# Editing a nanobody against a PemK/MazF family toxin

The starting design is a nanobody set against a strand, a helix and neighbouring loops of a bacterial PemK/MazF family toxin, from a type II toxin-antitoxin system.

Target: MNRGDIVLMTFPFSDLSTTKVRPALVLSSFNSNEQDMIVALISSNTRRELLSSDFLLNQTHIDFSKTGLKSESVFRMSKLHNLNKSLAKRRIGKVSDLFMNELEMKLRIALGVK

Starting nanobody: QVKLEESGGGLVQAGRSLRLSCAASEHLDINYILGWFRQAPGKERESVAVISGFLGLTSYADSVKGRFTISRDNAKKTLYLQMNSLKPEDTAVYYCAAYSNTRPNSLSWGQGTQVTVSS

In silico complex, binder last:
Amino acid sequence: MNRGDIVLMTFPFSDLSTTKVRPALVLSSFNSNEQDMIVALISSNTRRELLSSDFLLNQTHIDFSKTGLKSESVFRMSKLHNLNKSLAKRRIGKVSDLFMNELEMKLRIALGVK
Amino acid sequence: QVKLEESGGGLVQAGRSLRLSCAASEHLDINYILGWFRQAPGKERESVAVISGFLGLTSYADSVKGRFTISRDNAKKTLYLQMNSLKPEDTAVYYCAAYSNTRPNSLSWGQGTQVTVSS
């Protein structure tokens, strides 16, 4: 699991419902001995109000096919999780270096850093 | 929805250049993703180039890298595609498209402009 990978993760729920399997973007680049990774949530629910730190990826985007995502999706750069790698079911795709630069700008907005 | 209008297409000899323009009906903020697409007869529409509003970062289809350049002029609300070293396989209807990465259902397409490259 490398930075820029899109993986299907089992997420611990925060509302006491059952755990859910969701796509997530791997942000961390820890050494191979580290058991945890930092990920950002990806959601197919485009009906929620989008934040300035969100990135909507439309199916017409040139990089969409590389992601392995099935539909228009929102990268929620403010929804970060530190999760054990064993919660990853499989890798489904990857963001390009260009697209990662755009997402890093959204992450800076989410974290309030310059 | 933003209205988009392409221009600059035409008939051109192989090896020559064309510049396409796409005028937007309104200012597109930094969250807009703009792109050029093309559709040749009997083929699926394909992405050619994309430019982001943040850093103006660009990405290109492999078939056009090094020959085509996407750019924008925010003061003129215009997106450009500079097409150099044209080949007969570049013959297609070219479309511009734009969507906001923070607004669902914001995708807009232009009407298309024909580019024909003769050998």

Numbering runs sequentially along each chain, without an antibody scheme. Every edit is in the nanobody, and target residues are always identified as such. The structures are predictions, and each outcome comes from comparing modelled interfaces, with nothing measured.

The nanobody's CDR3 follows the target's strand around Phe55 and Leu56, while CDR2 lies along the target helix bearing Glu102. CDR1 reaches the target's Phe55 and Lys106, and the framework meets a target loop at Thr60 and Ile62. Each trial is compared with the working design, the best so far.

## Arginine in place of Ser59

What happens when this small CDR2 residue becomes long and charged? The variant is predicted to bind more weakly, and the edit is dropped. Serine only grazes the target's Ile62, Asp63 and Leu98. The aspartate might seem a natural partner for arginine, but no reliable binding arrangement emerges to show such a pairing.

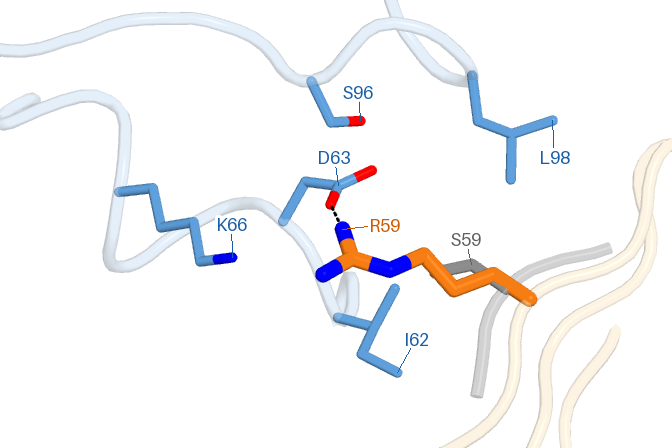
Arginine in place of Ser59 near the target's Ile62, Asp63 and Leu98, with the old side chain gray, the new one orange and target residues blue. Throughout, dashed lines are the polar contacts of just the one model drawn; a bond that most other predictions lack is treated as absent in the text.

## Phenylalanine in place of Thr58

How does an aromatic ring fare one position earlier? Predicted binding is much weaker, so threonine stays. It just brushes the target's Leu98, and with phenylalanine the complex cannot be placed with confidence. A hydrophobic neighbour, it seems, does not guarantee a home for a ring.

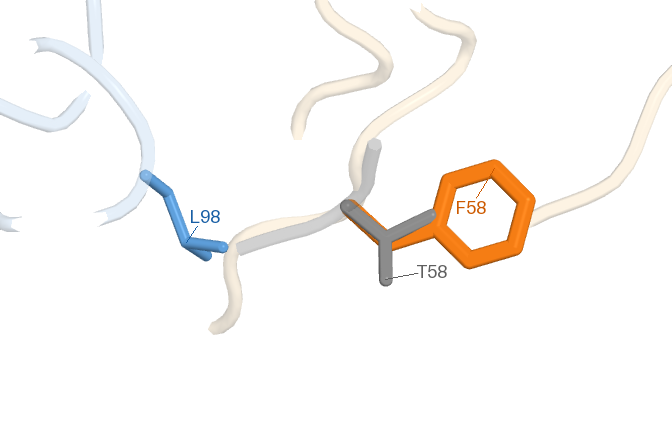
Phenylalanine in place of Thr58, with the target's Leu98.

## Glutamine in place of Asn101, phenylalanine in place of Pro104

What follows from enlarging these CDR3 residues together? The pair is predicted to bind far more weakly and is discarded. The nanobody's Asn101 rests against the target's Phe55, hydrogen-bonds to its Lys106 and pairs backbone to backbone with its Leu56. Pro104 sits against the target's Thr46 and Leu50. The variant's placement is uncertain, and neither edit can be blamed alone.

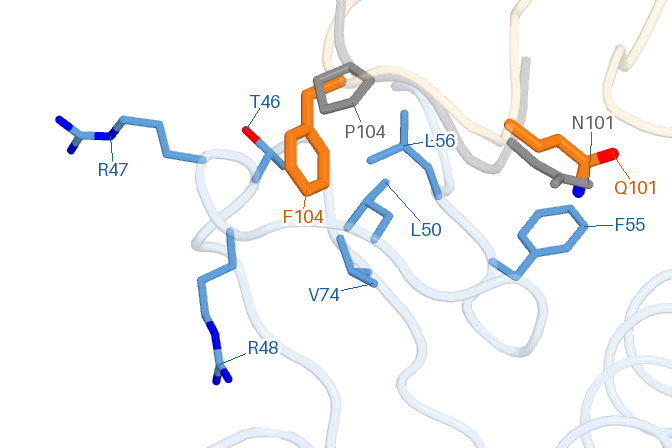
Glutamine in place of Asn101 and phenylalanine in place of Pro104, laid onto the earlier pose near the target's Thr46, Leu50, Phe55 and Leu56.

## Arginine in place of Tyr99

What does trading a ring for a positive charge do in CDR3? The model predicts much weaker binding, and tyrosine is kept. It lies against the target's Leu56 and Asn58 and hydrogen-bonds to their backbone. Arginine can donate hydrogen bonds too, but yields no dependable model, suggesting that tyrosine's rigid shape matters.

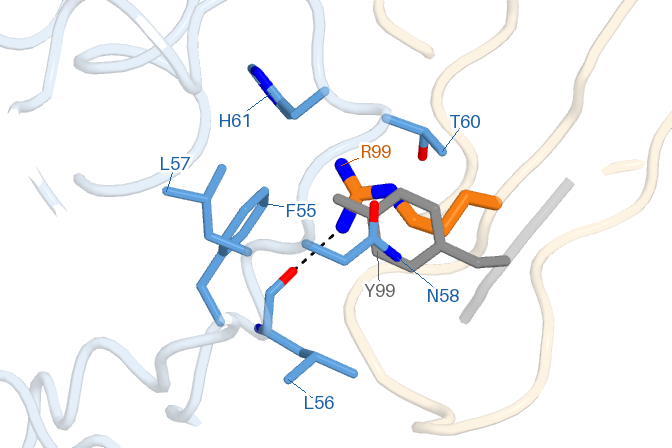
Arginine in place of Tyr99, beside the target's Leu56, Leu57 and Asn58.

## Leucine in place of Pro104

How does a single hydrophobic swap fare here? It is predicted to bind much more weakly and is set aside. Proline fits against the target's Thr46 and Leu50, whereas the leucine variant has no clear placement. Proline also restricts its own backbone, so leucine, like phenylalanine earlier, may cost CDR3 its shape.

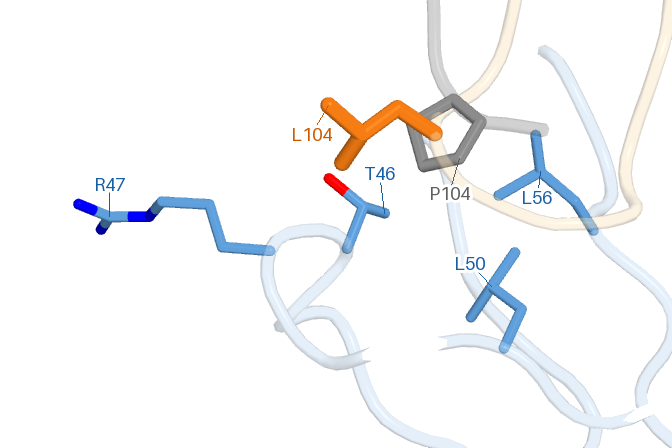
Leucine in place of Pro104, laid onto the earlier pose near the target's Thr46, Leu50 and Leu56.

## Leucine in place of Thr102

And what does leucine do at this nearby CDR3 position? The variant is predicted to bind more tightly and becomes the working design. Threonine skims the target's Leu50, Leu51, Asp54, Leu56 and Lys106, while leucine settles against the target's Ser52 and Asp54. Although those partners are polar, the longer side chain probably fills space that threonine leaves open.

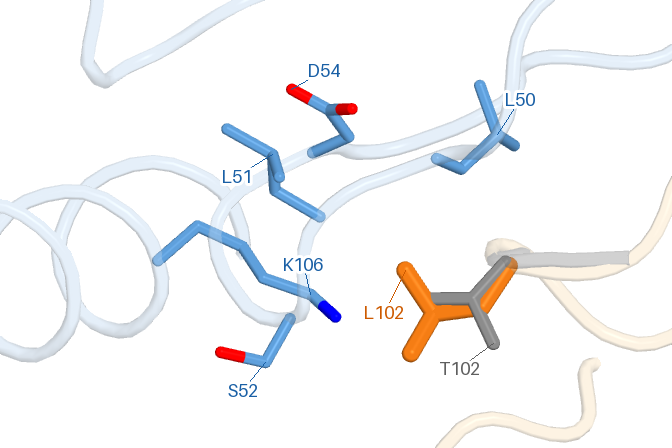
Leucine in place of Thr102, near the target's Leu50, Ser52 and Asp54.

## Histidine in place of Phe54, tyrosine in place of Leu102

What comes of putting polar rings in both CDR2 and CDR3? Predicted binding becomes far weaker, and neither edit is kept. Phe54 lies against the target's Met105, and Leu102 against the target's Ser52 and Asp54. The variant cannot be positioned reliably. Histidine may suit the methionine poorly, or tyrosine may be too bulky, but this trial cannot separate them.

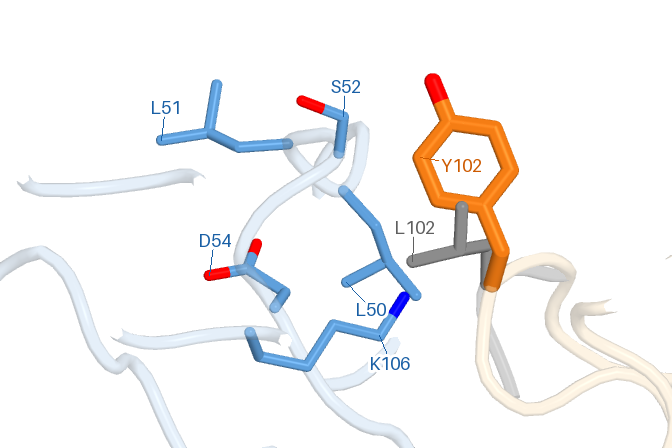
Tyrosine in place of Leu102, near the target's Leu50, Ser52 and Asp54.

## Arginine in place of Leu55, glycine in place of Asn105

What about a charge in CDR2 together with a glycine in CDR3? This pair is predicted to bind more tightly, and both edits join the working design. Leu55 hardly meets the target's Asn101 and Glu102, and arginine lands near the target's Arg108, a normally unfavourable meeting of like charges. The nanobody's position 105 has no lasting target contact before or after. Its Phe54 does gain contact with the target's Asn101, but the contacts explain little and neither edit can claim the credit.

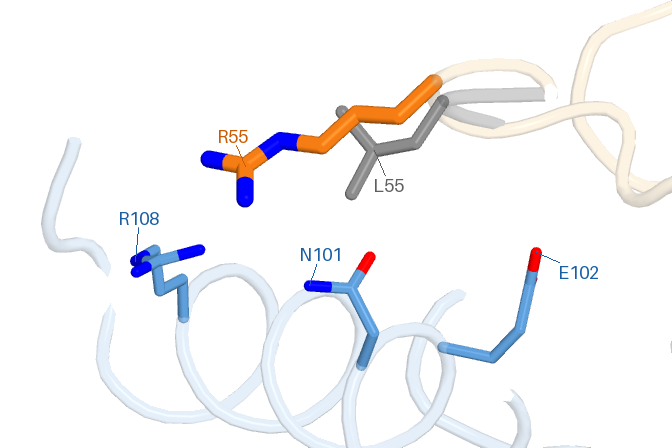
Arginine in place of Leu55, with the target's Asn101, Glu102 and Arg108.

## Phenylalanine in place of Arg103

What happens if this CDR3 charge gives way to a ring? Binding is predicted to be weaker, so arginine remains. It brushes the target's Leu50 and Leu56, and phenylalanine brushes only the latter. Elsewhere, Trp109 regains contact with the target's Thr60 and Arg55 no longer sits near the target's Arg108, but Leu102 loses the target's Asp54. The cost may therefore be indirect.

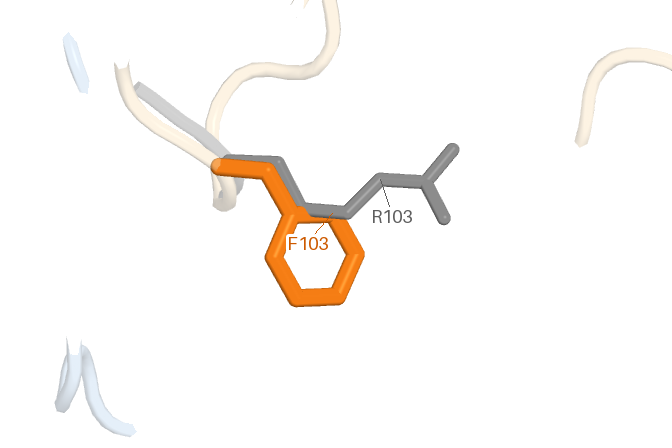
Phenylalanine in place of Arg103, with no target residue close enough to be drawn.

## Threonine in place of Asn101

How does a shorter, branched polar residue fare in CDR3? It is predicted to bind more weakly and is not adopted. Threonine keeps the contact with the target's Phe55 and the backbone bond to its Leu56, but lacks the hydrogen bond to its Lys106, perhaps for want of reach. Although Trp109 picks up the target's Thr60, the nanobody's Ile33, Phe54 and Leu102 lose contact with the target's Phe55, Asn101 and Asp54, respectively.

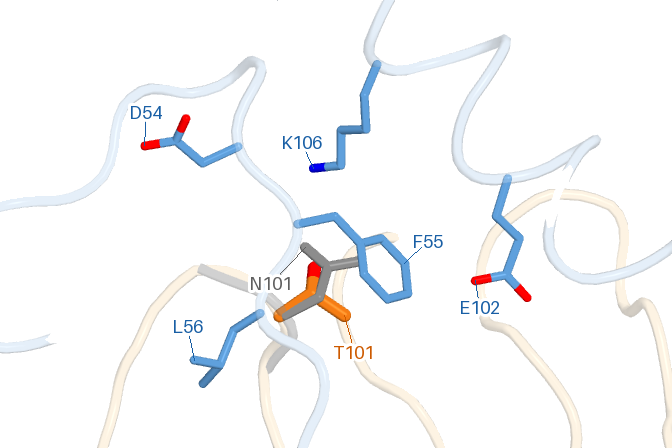
Threonine in place of Asn101, near the target's Phe55, Leu56 and Lys106.

## Tyrosine in place of Ser52

What does a much larger hydroxyl-bearing residue do in CDR2? Predicted binding is about the same, and the working design keeps serine. Serine touches and hydrogen-bonds to the target's Glu102. Tyrosine still touches that glutamate but bonds to, and rests against, the target's His61, while Arg55 is no longer close to the target's Arg108. It looks like an even exchange of partners.

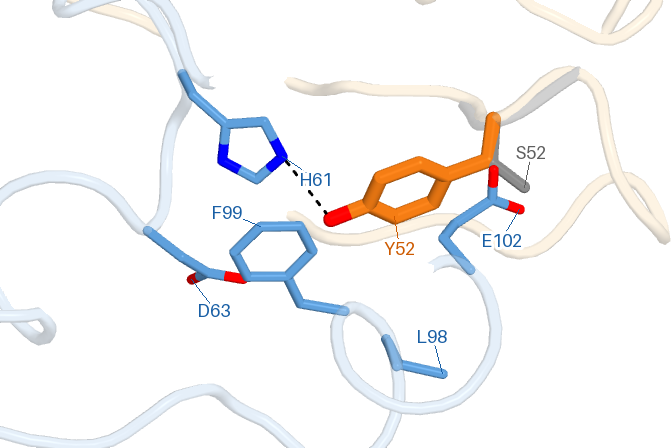
Tyrosine in place of Ser52, with the target's His61 and Glu102.

## Leucine in place of Asn101

What if this CDR3 side chain is nonpolar but similar in size? The prediction is much weaker binding, so asparagine stays. Leucine could in principle lie against the target's Phe55, but it cannot hydrogen-bond to the target's Lys106, and no trustworthy arrangement is found. Polarity appears to matter here.

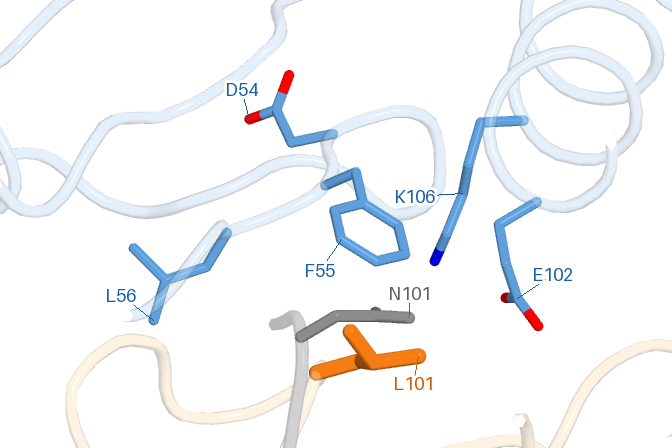
Leucine in place of Asn101, laid onto the earlier pose near the target's Phe55, Leu56 and Lys106.

## Serine in place of Asn101

And what if it is polar and small? This variant is predicted to bind more weakly and is dropped. Like threonine, serine preserves the contacts with the target's Phe55 and Leu56 but misses its Lys106. Ile30 gains the target's Met105, while Leu102 loses the target's Asp54. Taken together, the variants suggest that asparagine offers a fitting combination of length and polarity.

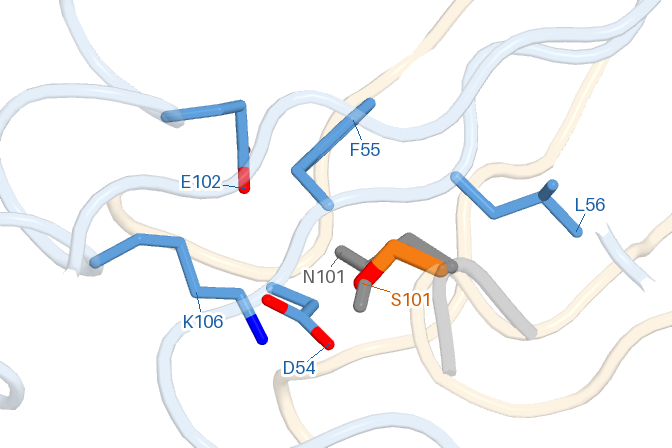
Serine in place of Asn101, near the target's Phe55, Leu56 and Lys106.

## Methionine in place of Val50

What does a longer, flexible hydrophobic residue do in CDR2? The nanobody is predicted to bind more tightly, and methionine enters the working design. Valine touches the target's Ile62, while methionine spans both that residue and the target's His61. Leu107 and Trp109 also come against the target's Thr60, suggesting a snugger fit along this loop.

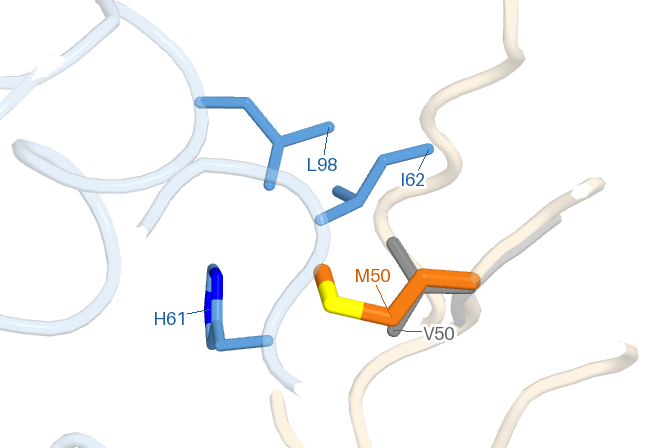
Methionine in place of Val50, with the target's His61, Ile62 and Leu98.

## Tyrosine in place of Ser100

How does a large ring fare at this CDR3 position? It is predicted to bind far more weakly, so serine is retained. Both side chains only graze the target's Leu56, and the contacts do not explain the drop.

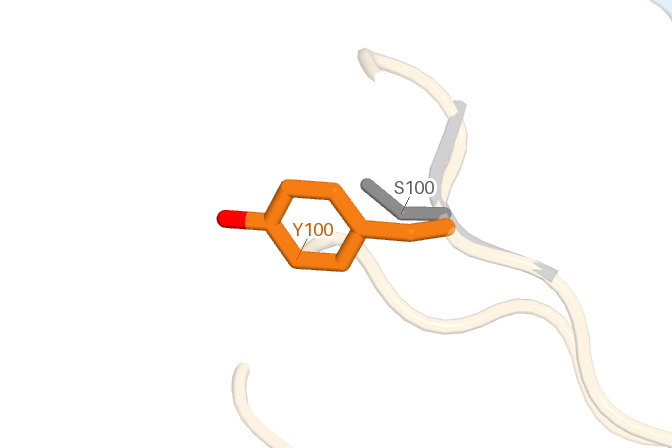
Tyrosine in place of Ser100, with no target residue close enough to be drawn.

## Valine in place of Ile33

What does removing a single carbon from CDR1 do? Predicted binding is much weaker, and isoleucine stays. Isoleucine rests against the target's Phe55, whereas valine meets the target's Glu102 as the nanobody shifts. New contacts form with the target's Asp63, Asp97 and Asn101, but Asn31 loses its bond to the target's Lys106, and Met50 and Phe54 leave the target's His61 and Met105. Isoleucine's extra reach probably helps seat the whole interface.

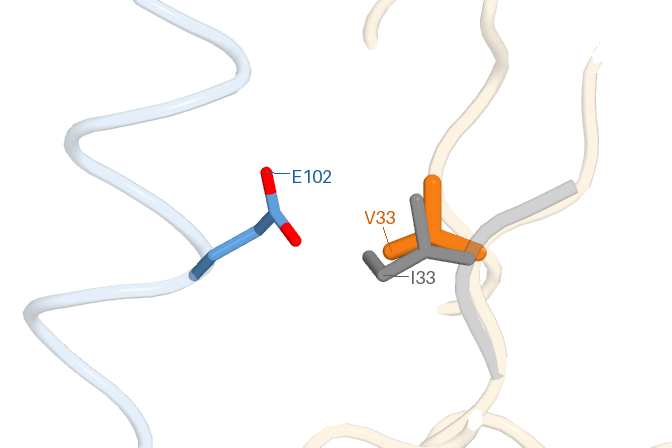
Valine in place of Ile33, with the old binder laid onto the new pose beside the target's Glu102.

## Arginine in place of Asn31, glycine in place of Phe54

What follows from adding a charge to CDR1 while removing a ring from CDR2? The pair is predicted to bind much more weakly and is discarded. Asn31 hydrogen-bonds to the target's Lys106, and Phe54 covers the target's Asn101 and Met105. The variant's position is unresolved. Arginine might repel the lysine and glycine might leave the helix uncovered, but their effects cannot be separated.

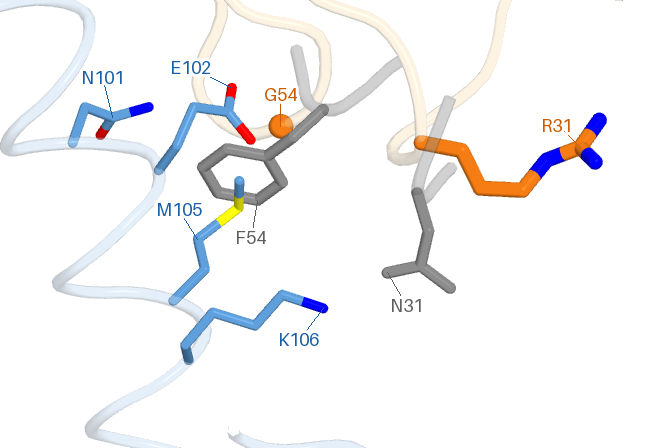
Glycine in place of Phe54 and arginine in place of Asn31, near the target's Asn101, Met105 and Lys106.

## The resulting design

The best design carries methionine in place of Val50, arginine in place of Leu55, leucine in place of Thr102 and glycine in place of Asn105. It is predicted to bind much more tightly than the start, with a confidently modelled interface.

Final nanobody: QVKLEESGGGLVQAGRSLRLSCAASEHLDINYILGWFRQAPGKERESVAMISGFRGLTSYADSVKGRFTISRDNAKKTLYLQMNSLKPEDTAVYYCAAYSNLRPGSLSWGQGTQVTVSS

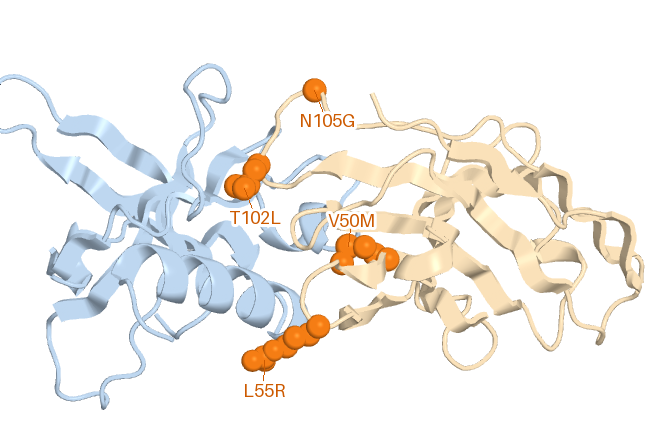
The final complex, with the target pale blue, the nanobody pale orange and the side chains that differ from the start as orange spheres.

## What this target asks of a binder

Along the target's strand, the predictions favor tyrosine at nanobody position 99 for backbone hydrogen bonds, isoleucine at 33 against the target's Phe55, and asparagine at 101 to reach the target's Lys106 while pairing with the strand. They also favor proline at 104 and leucine at 102.

At the target's loop from Thr60 to Ile62, they favor methionine at nanobody position 50, flanked by contacts from Phe37, Ser47, Leu107 and Trp109. Along the target's helix, the preferred design keeps the nanobody's hydrophobic Phe54 and Leu57 and its polar Asn31, though none is tested alone. Its position 52 accepts serine or tyrosine, and Arg55 and Gly105 are supported only as a pair.

The predictions argue against trimming Ile33, replacing the nanobody's Tyr99, Asn101 or Pro104, and introducing arginine at 59 or aromatic rings at 58, 100 and 103. Light contact alone is no sign that a bigger side chain will help.